Side-chain changes in a minibinder against an Acinetobacter cupin domain protein

The starting design is a 70-residue, three-helix minibinder that lays its first two helices across the strands and loops of a cupin domain protein from Acinetobacter. No assay lies behind this account: the structures and all effects on binding are computed.

Target sequence: MTTENFDGNTVFDKGITSEEFAVFFTGTSYRSDLSTDPVEISNITFSPSARTKWHYHHTAEILLITGGTGWHQEDGQPAQRIQAGDVINVKAGTKHWHGASKDNWLSHIAITVPGENTATDIFDDVSDEEYNQLA

Starting sequence: SKYISPEERKEQKKELIKAFPELVLVLLKNFGDFDDLKAVVKAIVEAKKGGKDLAEIKEKIEEIIEELKS

The predicted pose of the binder on its target:
């Protein structure tokens, strides 16, 4: 597997991982909390091939892709390739996953739109078989 | 070009992050087109090479907020 180095030359810190955070993902991913009030904002970094489980939020989530390349897929839609510079508005209740490409890291800011319920509902893994069918 | 010390850059990051909540809230209230946010993201991507003054990105955010409120 070819891996491009993530040199840490993005504006925001890669952050750390934890057992609680890691259960949300396949592969290694990192989180840095940037703001918690009045709007939850974090920086998320995925190592190559790392990705979330299928999940959704009860409010919208806005992803600001700040480094690397990866995939974003909403339930019932084909996967979309994403790259630094992209903005993704995931509407409330939209089941989706996202993660890094096979060949590069992915770094993004995640903004949770405020609302009465900002909890996340988690579903199945994105299997290696499903993931490896992507180009 | 201007030298930005590590300490100054850390402070600039904090000030930049503080500007995002109001930008997001204003965009949502005004049926905002997220194209303005895309421009901000591209500026952040370019700044990743170091040395770019993050205060300029914060000023851009503040201008967008003022325009949307007017």

Helix 1 runs from the target's V11 and F12, across L34, L64 and I111, to V113 and P114. Helix 2 covers the target's I62, T66, V87 and N89, and both helix 2 and helix 3 reach V11. Most contacts are nonpolar. Each mutant is built on, and compared with, the current lead, initially this design.

1. The first mutant changes K to E at position 13 and P to I at 21 in helix 1, and F to Q at 34 and V to N at 41 in helix 2. On the target, K13 engages V11 and D13; P21 touches P38, V39 and I41; F34 touches I62 and N89; and V41 touches L64, G85 and V87. Following these changes, predicted binding is stronger, and the mutant becomes the current lead. N41 hydrogen-bonds to the target backbone at I65, G85 and D86, and Q34 to N89 and the V87 backbone. I21 meets the target's S35 and P38, while E13 loses the salt bridge to D13. The amides plausibly help by satisfying exposed backbone groups, but no change is isolated.

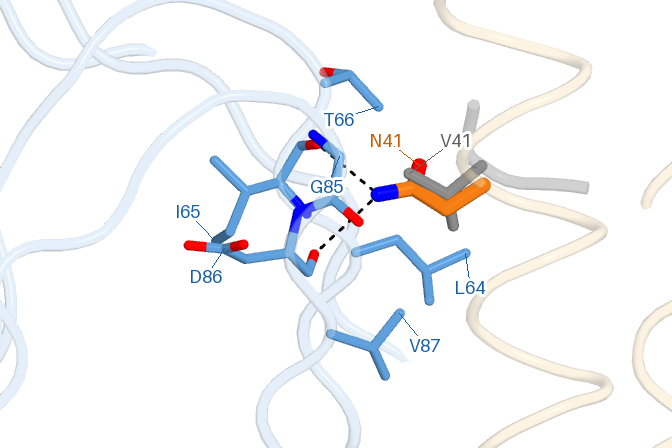
V to N at position 41 beside target L64, I65, G85 and D86, with the old side chain gray, the new one orange and target residues blue. Throughout, dashed lines are the polar contacts of just the one model drawn; some don't hold up in repeat predictions, and the text doesn't count them.

2. Next come E to R at position 13, L to I at 25, L to M at 28 and K to E at 48. E13 and L28 only graze the target, L25 rests on its P38 and V39, and K48 on its T10 and V11. The prediction is essentially flat, and the lead stays. R13 and E48 hydrogen-bond to the target's V11 backbone and M28 reaches V113 and P114, but I25 loosens and Q34 loses its bond to N89. Gains and losses may cancel.

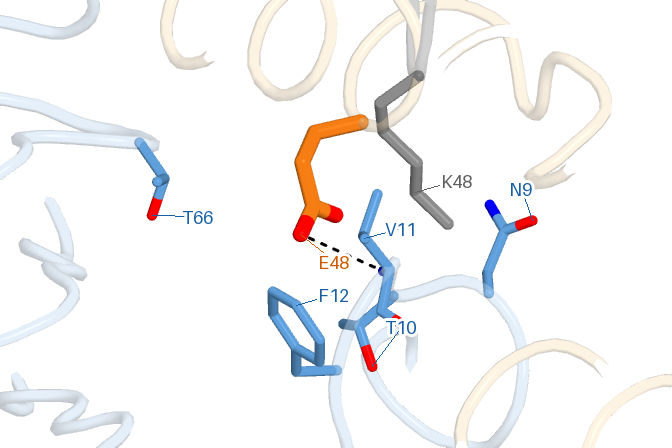
K to E at position 48, near target T10, V11 and F12.

3. This mutant changes I to R at position 44 and K to N at 48, where helix 2 meets the target's V11 and, through K48, T10. The model predicts a much weaker interface and cannot place the binder reliably. Forcing a long, charged arginine into a nonpolar contact is a plausible cause.

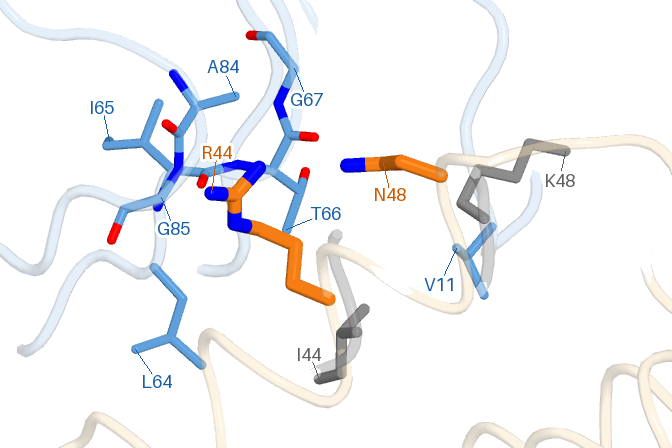
I to R at position 44 and K to N at 48, overlaid on the lead's pose near target V11, L64 and T66.

4. K to N at position 48 is now paired with L to F at 27. K48 lies against the target's T10 and V11, while L27, in helix 1, has no stable contact. Predicted engagement improves, and both changes enter the current lead. N48 hydrogen-bonds to the target backbone at V11 and T66, whereas F27 only brushes I62. Bridging the loop and strand may explain the gain, although F27 could contribute. The result also points to R44 as the previous mutant's liability.

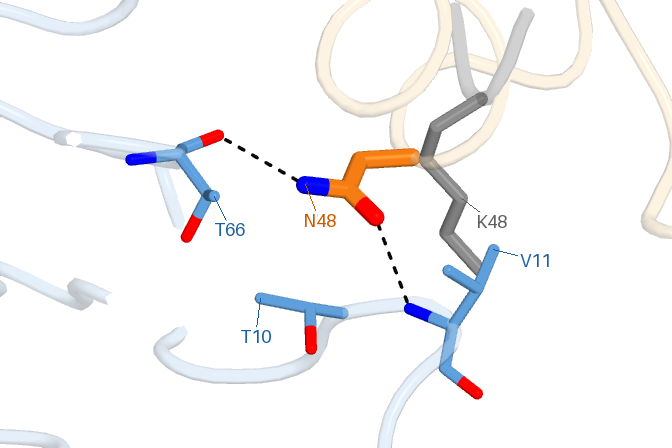
K to N at position 48, with target T10, V11 and T66.

5. The changes are R to D at position 9, E to Q at 13, N to E at 41 and A to S at 47. R9 hydrogen-bonds to the target's V11 backbone, E13 has no steady partner, N41 holds the I65, G85 and D86 backbone, and A47 grazes V11. With these changes, the binder is expected to bind far more weakly, and no credible pose emerges. Neither acidic replacement can ordinarily donate a hydrogen bond, which may account for the loss.

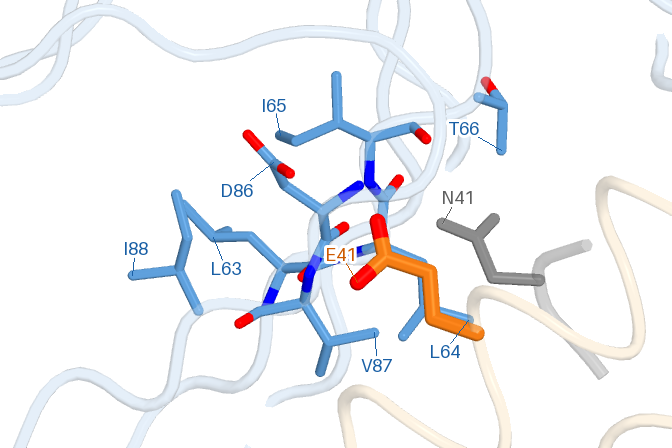
N to E at position 41, overlaid on the lead's pose near target L64, I65 and D86.

6. This mutant carries F to A at position 20, L to E at 25, L to K at 37 and K to R at 38. On the target, F20 contacts F12, L64 and I109; L25 contacts V39; L37 contacts I62 and V87; and K38 also contacts V87. The computed verdict is a steep fall in binding, with the placement unresolved. Removing an aromatic ring and charging two leucine sites probably undermines the hydrophobic face.

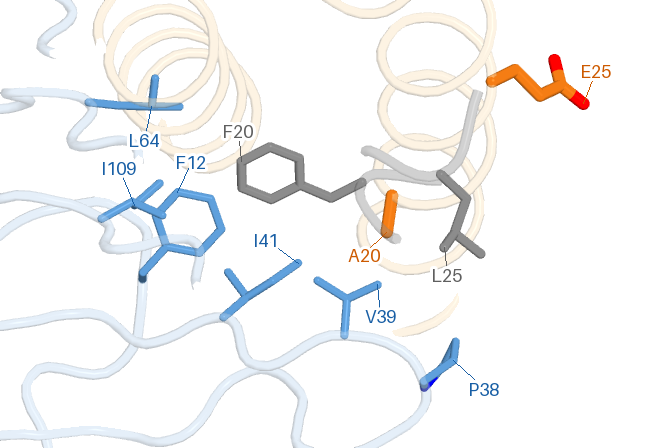
F to A at position 20 and L to E at 25, overlaid on the lead's pose near target F12, V39, L64 and I109.

7. Helix 2 receives K to E at position 38 and N to E at 48. K38 lies on the target's V87, and N48 links the backbone of its V11 and T66. Modelling indicates a greatly weakened interface, without a dependable pose. Glutamate cannot replace asparagine as a donor, yet E48 was tolerated in mutant 2. Suspicion therefore also falls on E38, which may be repelled by the target's nearby D86.

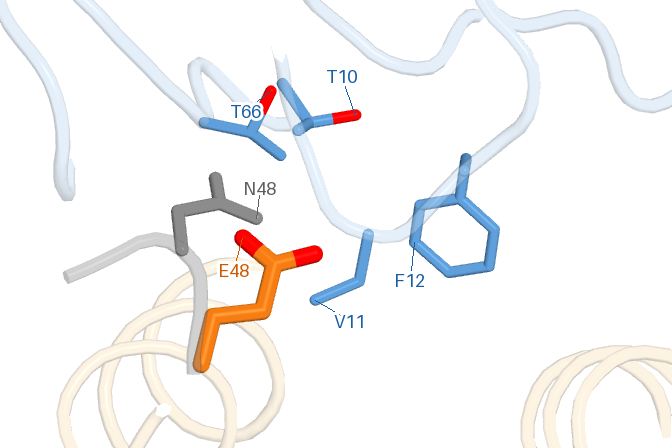
N to E at position 48, overlaid on the lead's pose near target T10, V11 and T66.

8. Here the changes are L to K at position 28, which contacts the target's V113, and I to T at 44, which contacts its F12 and T66. Predicted engagement is sharply reduced. The binder shifts, K28 merely skims the target's P114, and F20 and Q34 lose I109 and V87, respectively. T44 keeps its partners but offers less nonpolar surface, so either change could be responsible.

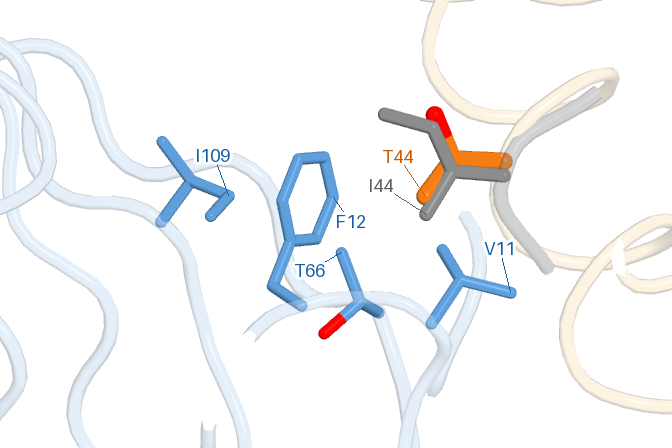
I to T at position 44, with target F12 and T66.

9. This mutant changes I to V at position 17, against the target's F12 and L34, and N to D at 41, against its I65, G85 and D86 backbone. After these changes, predicted binding is far weaker and the pose indeterminate. Aspartate matches asparagine in shape but lacks its donor group. Together with mutant 5, this suggests the site disfavors acids, though the smaller V17 may share the cost.

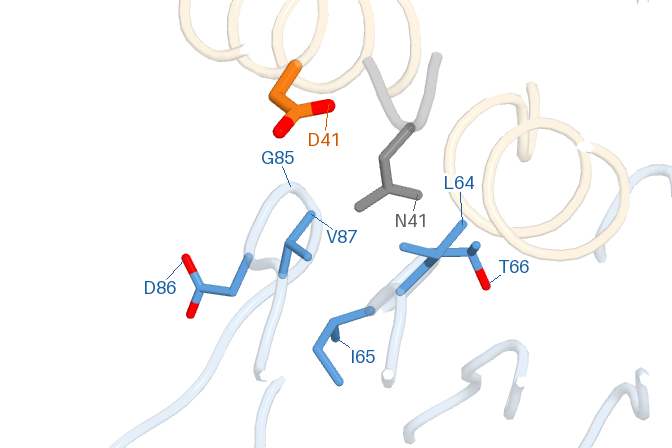
N to D at position 41, overlaid on the lead's pose near target I65, G85 and D86.

10. Phenylalanine enters twice, through L to F at position 16 and Q to F at 34. L16 touches the target's F12, and Q34 both touches V87 and bonds to its backbone. The forecast is that binding goes down. F16 retains the target's F12, while F34 spreads over I62, V87 and N89 without the hydrogen bond. Either ring may fit poorly, but the contacts do not settle the cause.

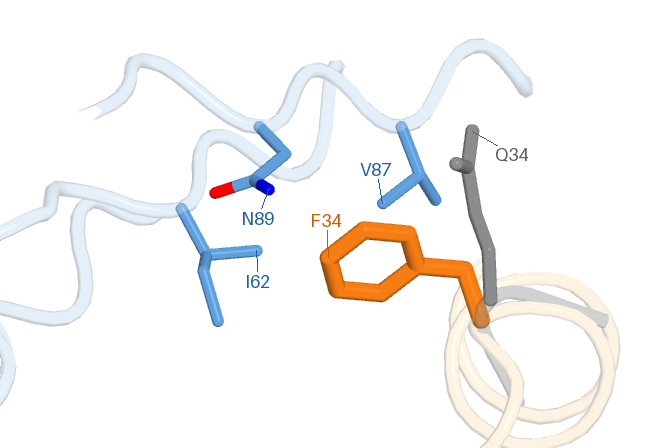
Q to F at position 34, with target I62, V87 and N89.

11. F to Y at position 20 accompanies I to T at 44. F20 sits among the target's F12, L64 and I109, and I44 against its F12 and T66. The model has the interface weakening substantially. Y20 keeps only the target's F12, and T44 only T66. Both add a hydroxyl to nonpolar surroundings, where shedding water is probably costly.

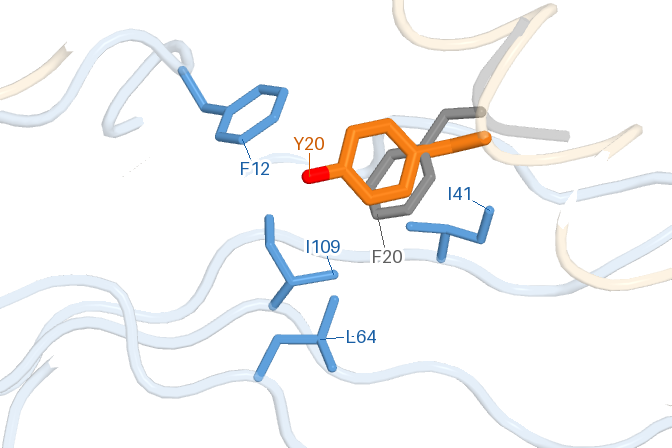
F to Y at position 20, with target F12, L64 and I109.

12. Helix 1 takes L to Y at position 16, beside the target's F12, and L to Y at 28, beside its V113. The computed effect on engagement is a large reduction. Both contacts persist, and Y28 adds the target's I62, so lost contacts do not explain the result. These sites may accommodate bulky rings badly.

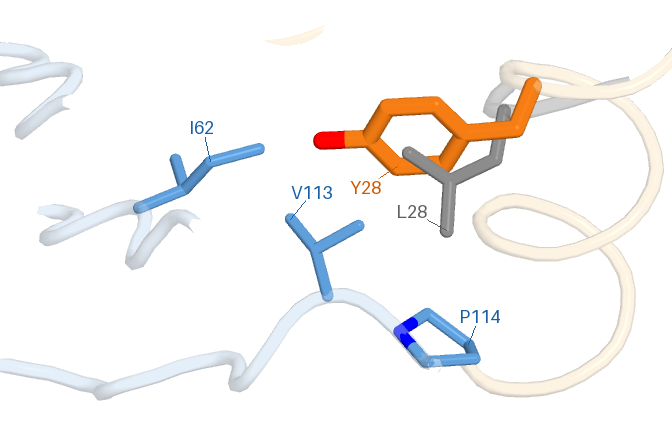
L to Y at position 28, with target I62, V113 and P114.

13. The next changes are E to A at position 13, which has no lasting contact, and L to G at 16, which touches the target's F12. Following them, the binder is predicted to bind more weakly. Neither new residue holds a contact, and I17 and I21 lose the target's L34 and P38. Glycine is the likelier cause, since it removes packing and tends to destabilize helices.

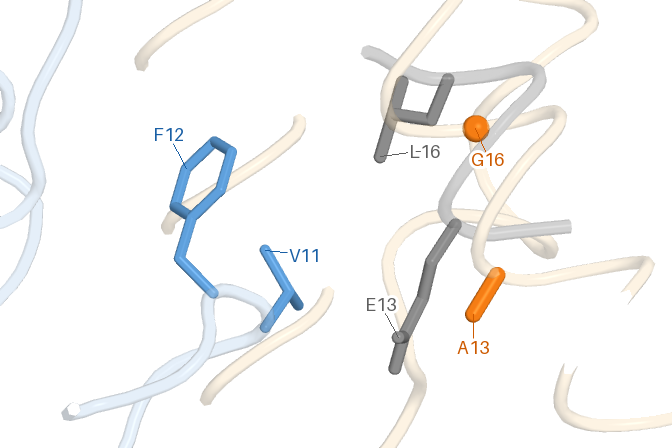
L to G at position 16 and E to A at 13, near target V11 and F12.

14. This mutant changes Q to L at position 34, which bonds to the target's V87 backbone, and E to P at 56, a helix 3 residue with no steady contact. Predicted binding is up, and the mutant becomes the current lead. L34 rests on the target's N89, so the glutamine's hydrogen bond appears dispensable. P56 still makes no stable contact, but the binder's loop residue K52 now meets the target's T10 and V11. Leucine may fit better, or proline may reposition the loop.

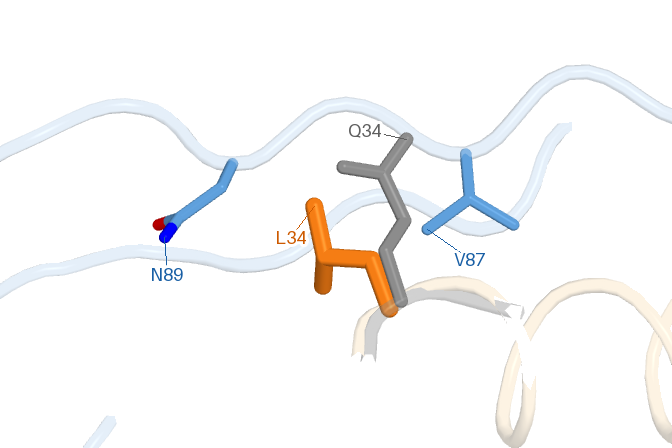
Q to L at position 34, with target V87 and N89.

15. Two leucines are shortened, L to A at position 28 and L to G at 34, which contact the target's V113 and N89, respectively. According to the model, the interface weakens greatly. Both contacts vanish, and F20 loses the target's I109. The leucines probably secure this end of the interface, although their contributions are not separated.

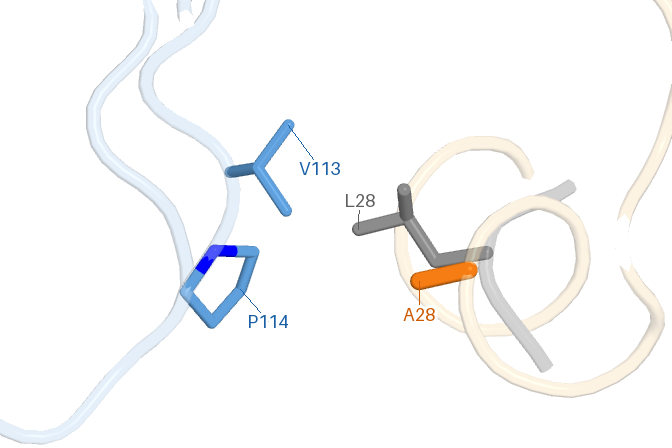
L to A at position 28, with target V113 and P114.

16. This mutant has E to K at position 13, which lacks a steady partner, and K to R at 38, which lies on the target's V87. Predicted engagement is comparable, and the lead is retained. R38 keeps that contact, and K13 restores the salt bridge to the target's D13, while R9 loses its bond to V11. The salt bridge apparently offers little net benefit.

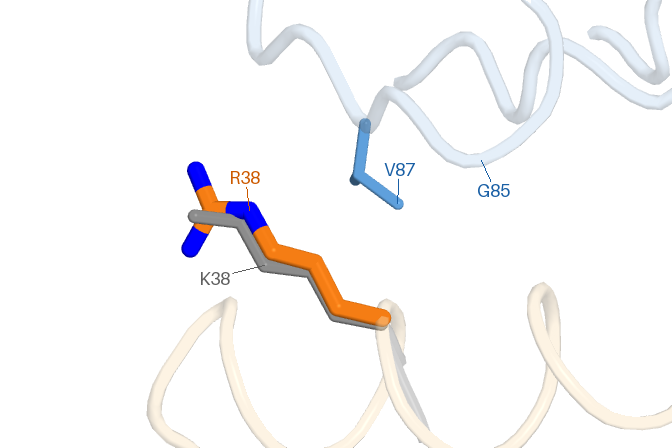
K to R at position 38, with target G85 and V87.

The best design overall is mutant 14, which also carries changes from mutants 1 and 4. Its interface is modelled with confidence, and its predicted binding far exceeds that of the start.

Final sequence: SKYISPEERKEQEKELIKAFIELVLVFLKNFGDLDDLKAVNKAIVEANKGGKDLAPIKEKIEEIIEELKS

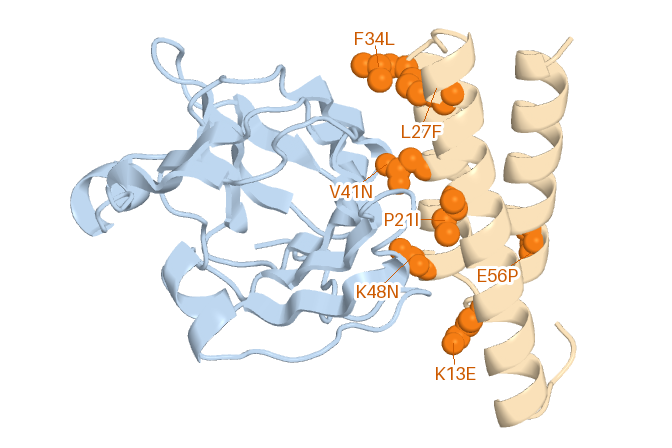
The final complex, with the target pale blue, the binder pale orange and side chains that differ from the start as orange spheres.

Because changes were always combined, preferences at single positions remain inferences. The predictions favor a hydrophobic face on the binder: L16, I17, F20 and I44 around the target's F12, L64 and I109; I21, V24 and L25 over its P38, V39 and I111; and L37 on its I62. Medium-sized, nonaromatic, nonpolar side chains suit binder positions 28 and 34, against the target's V113 and N89. Asparagines at binder positions 41 and 48 are favored for hydrogen bonding to the target backbone. Position 38 accepts lysine or arginine, and position 13 tolerates either charge. The predictions argue against acids at 38 or 41, charges or hydroxyls within the hydrophobic face, and either aromatic bulk or drastic shortening at 16, 28 and 34.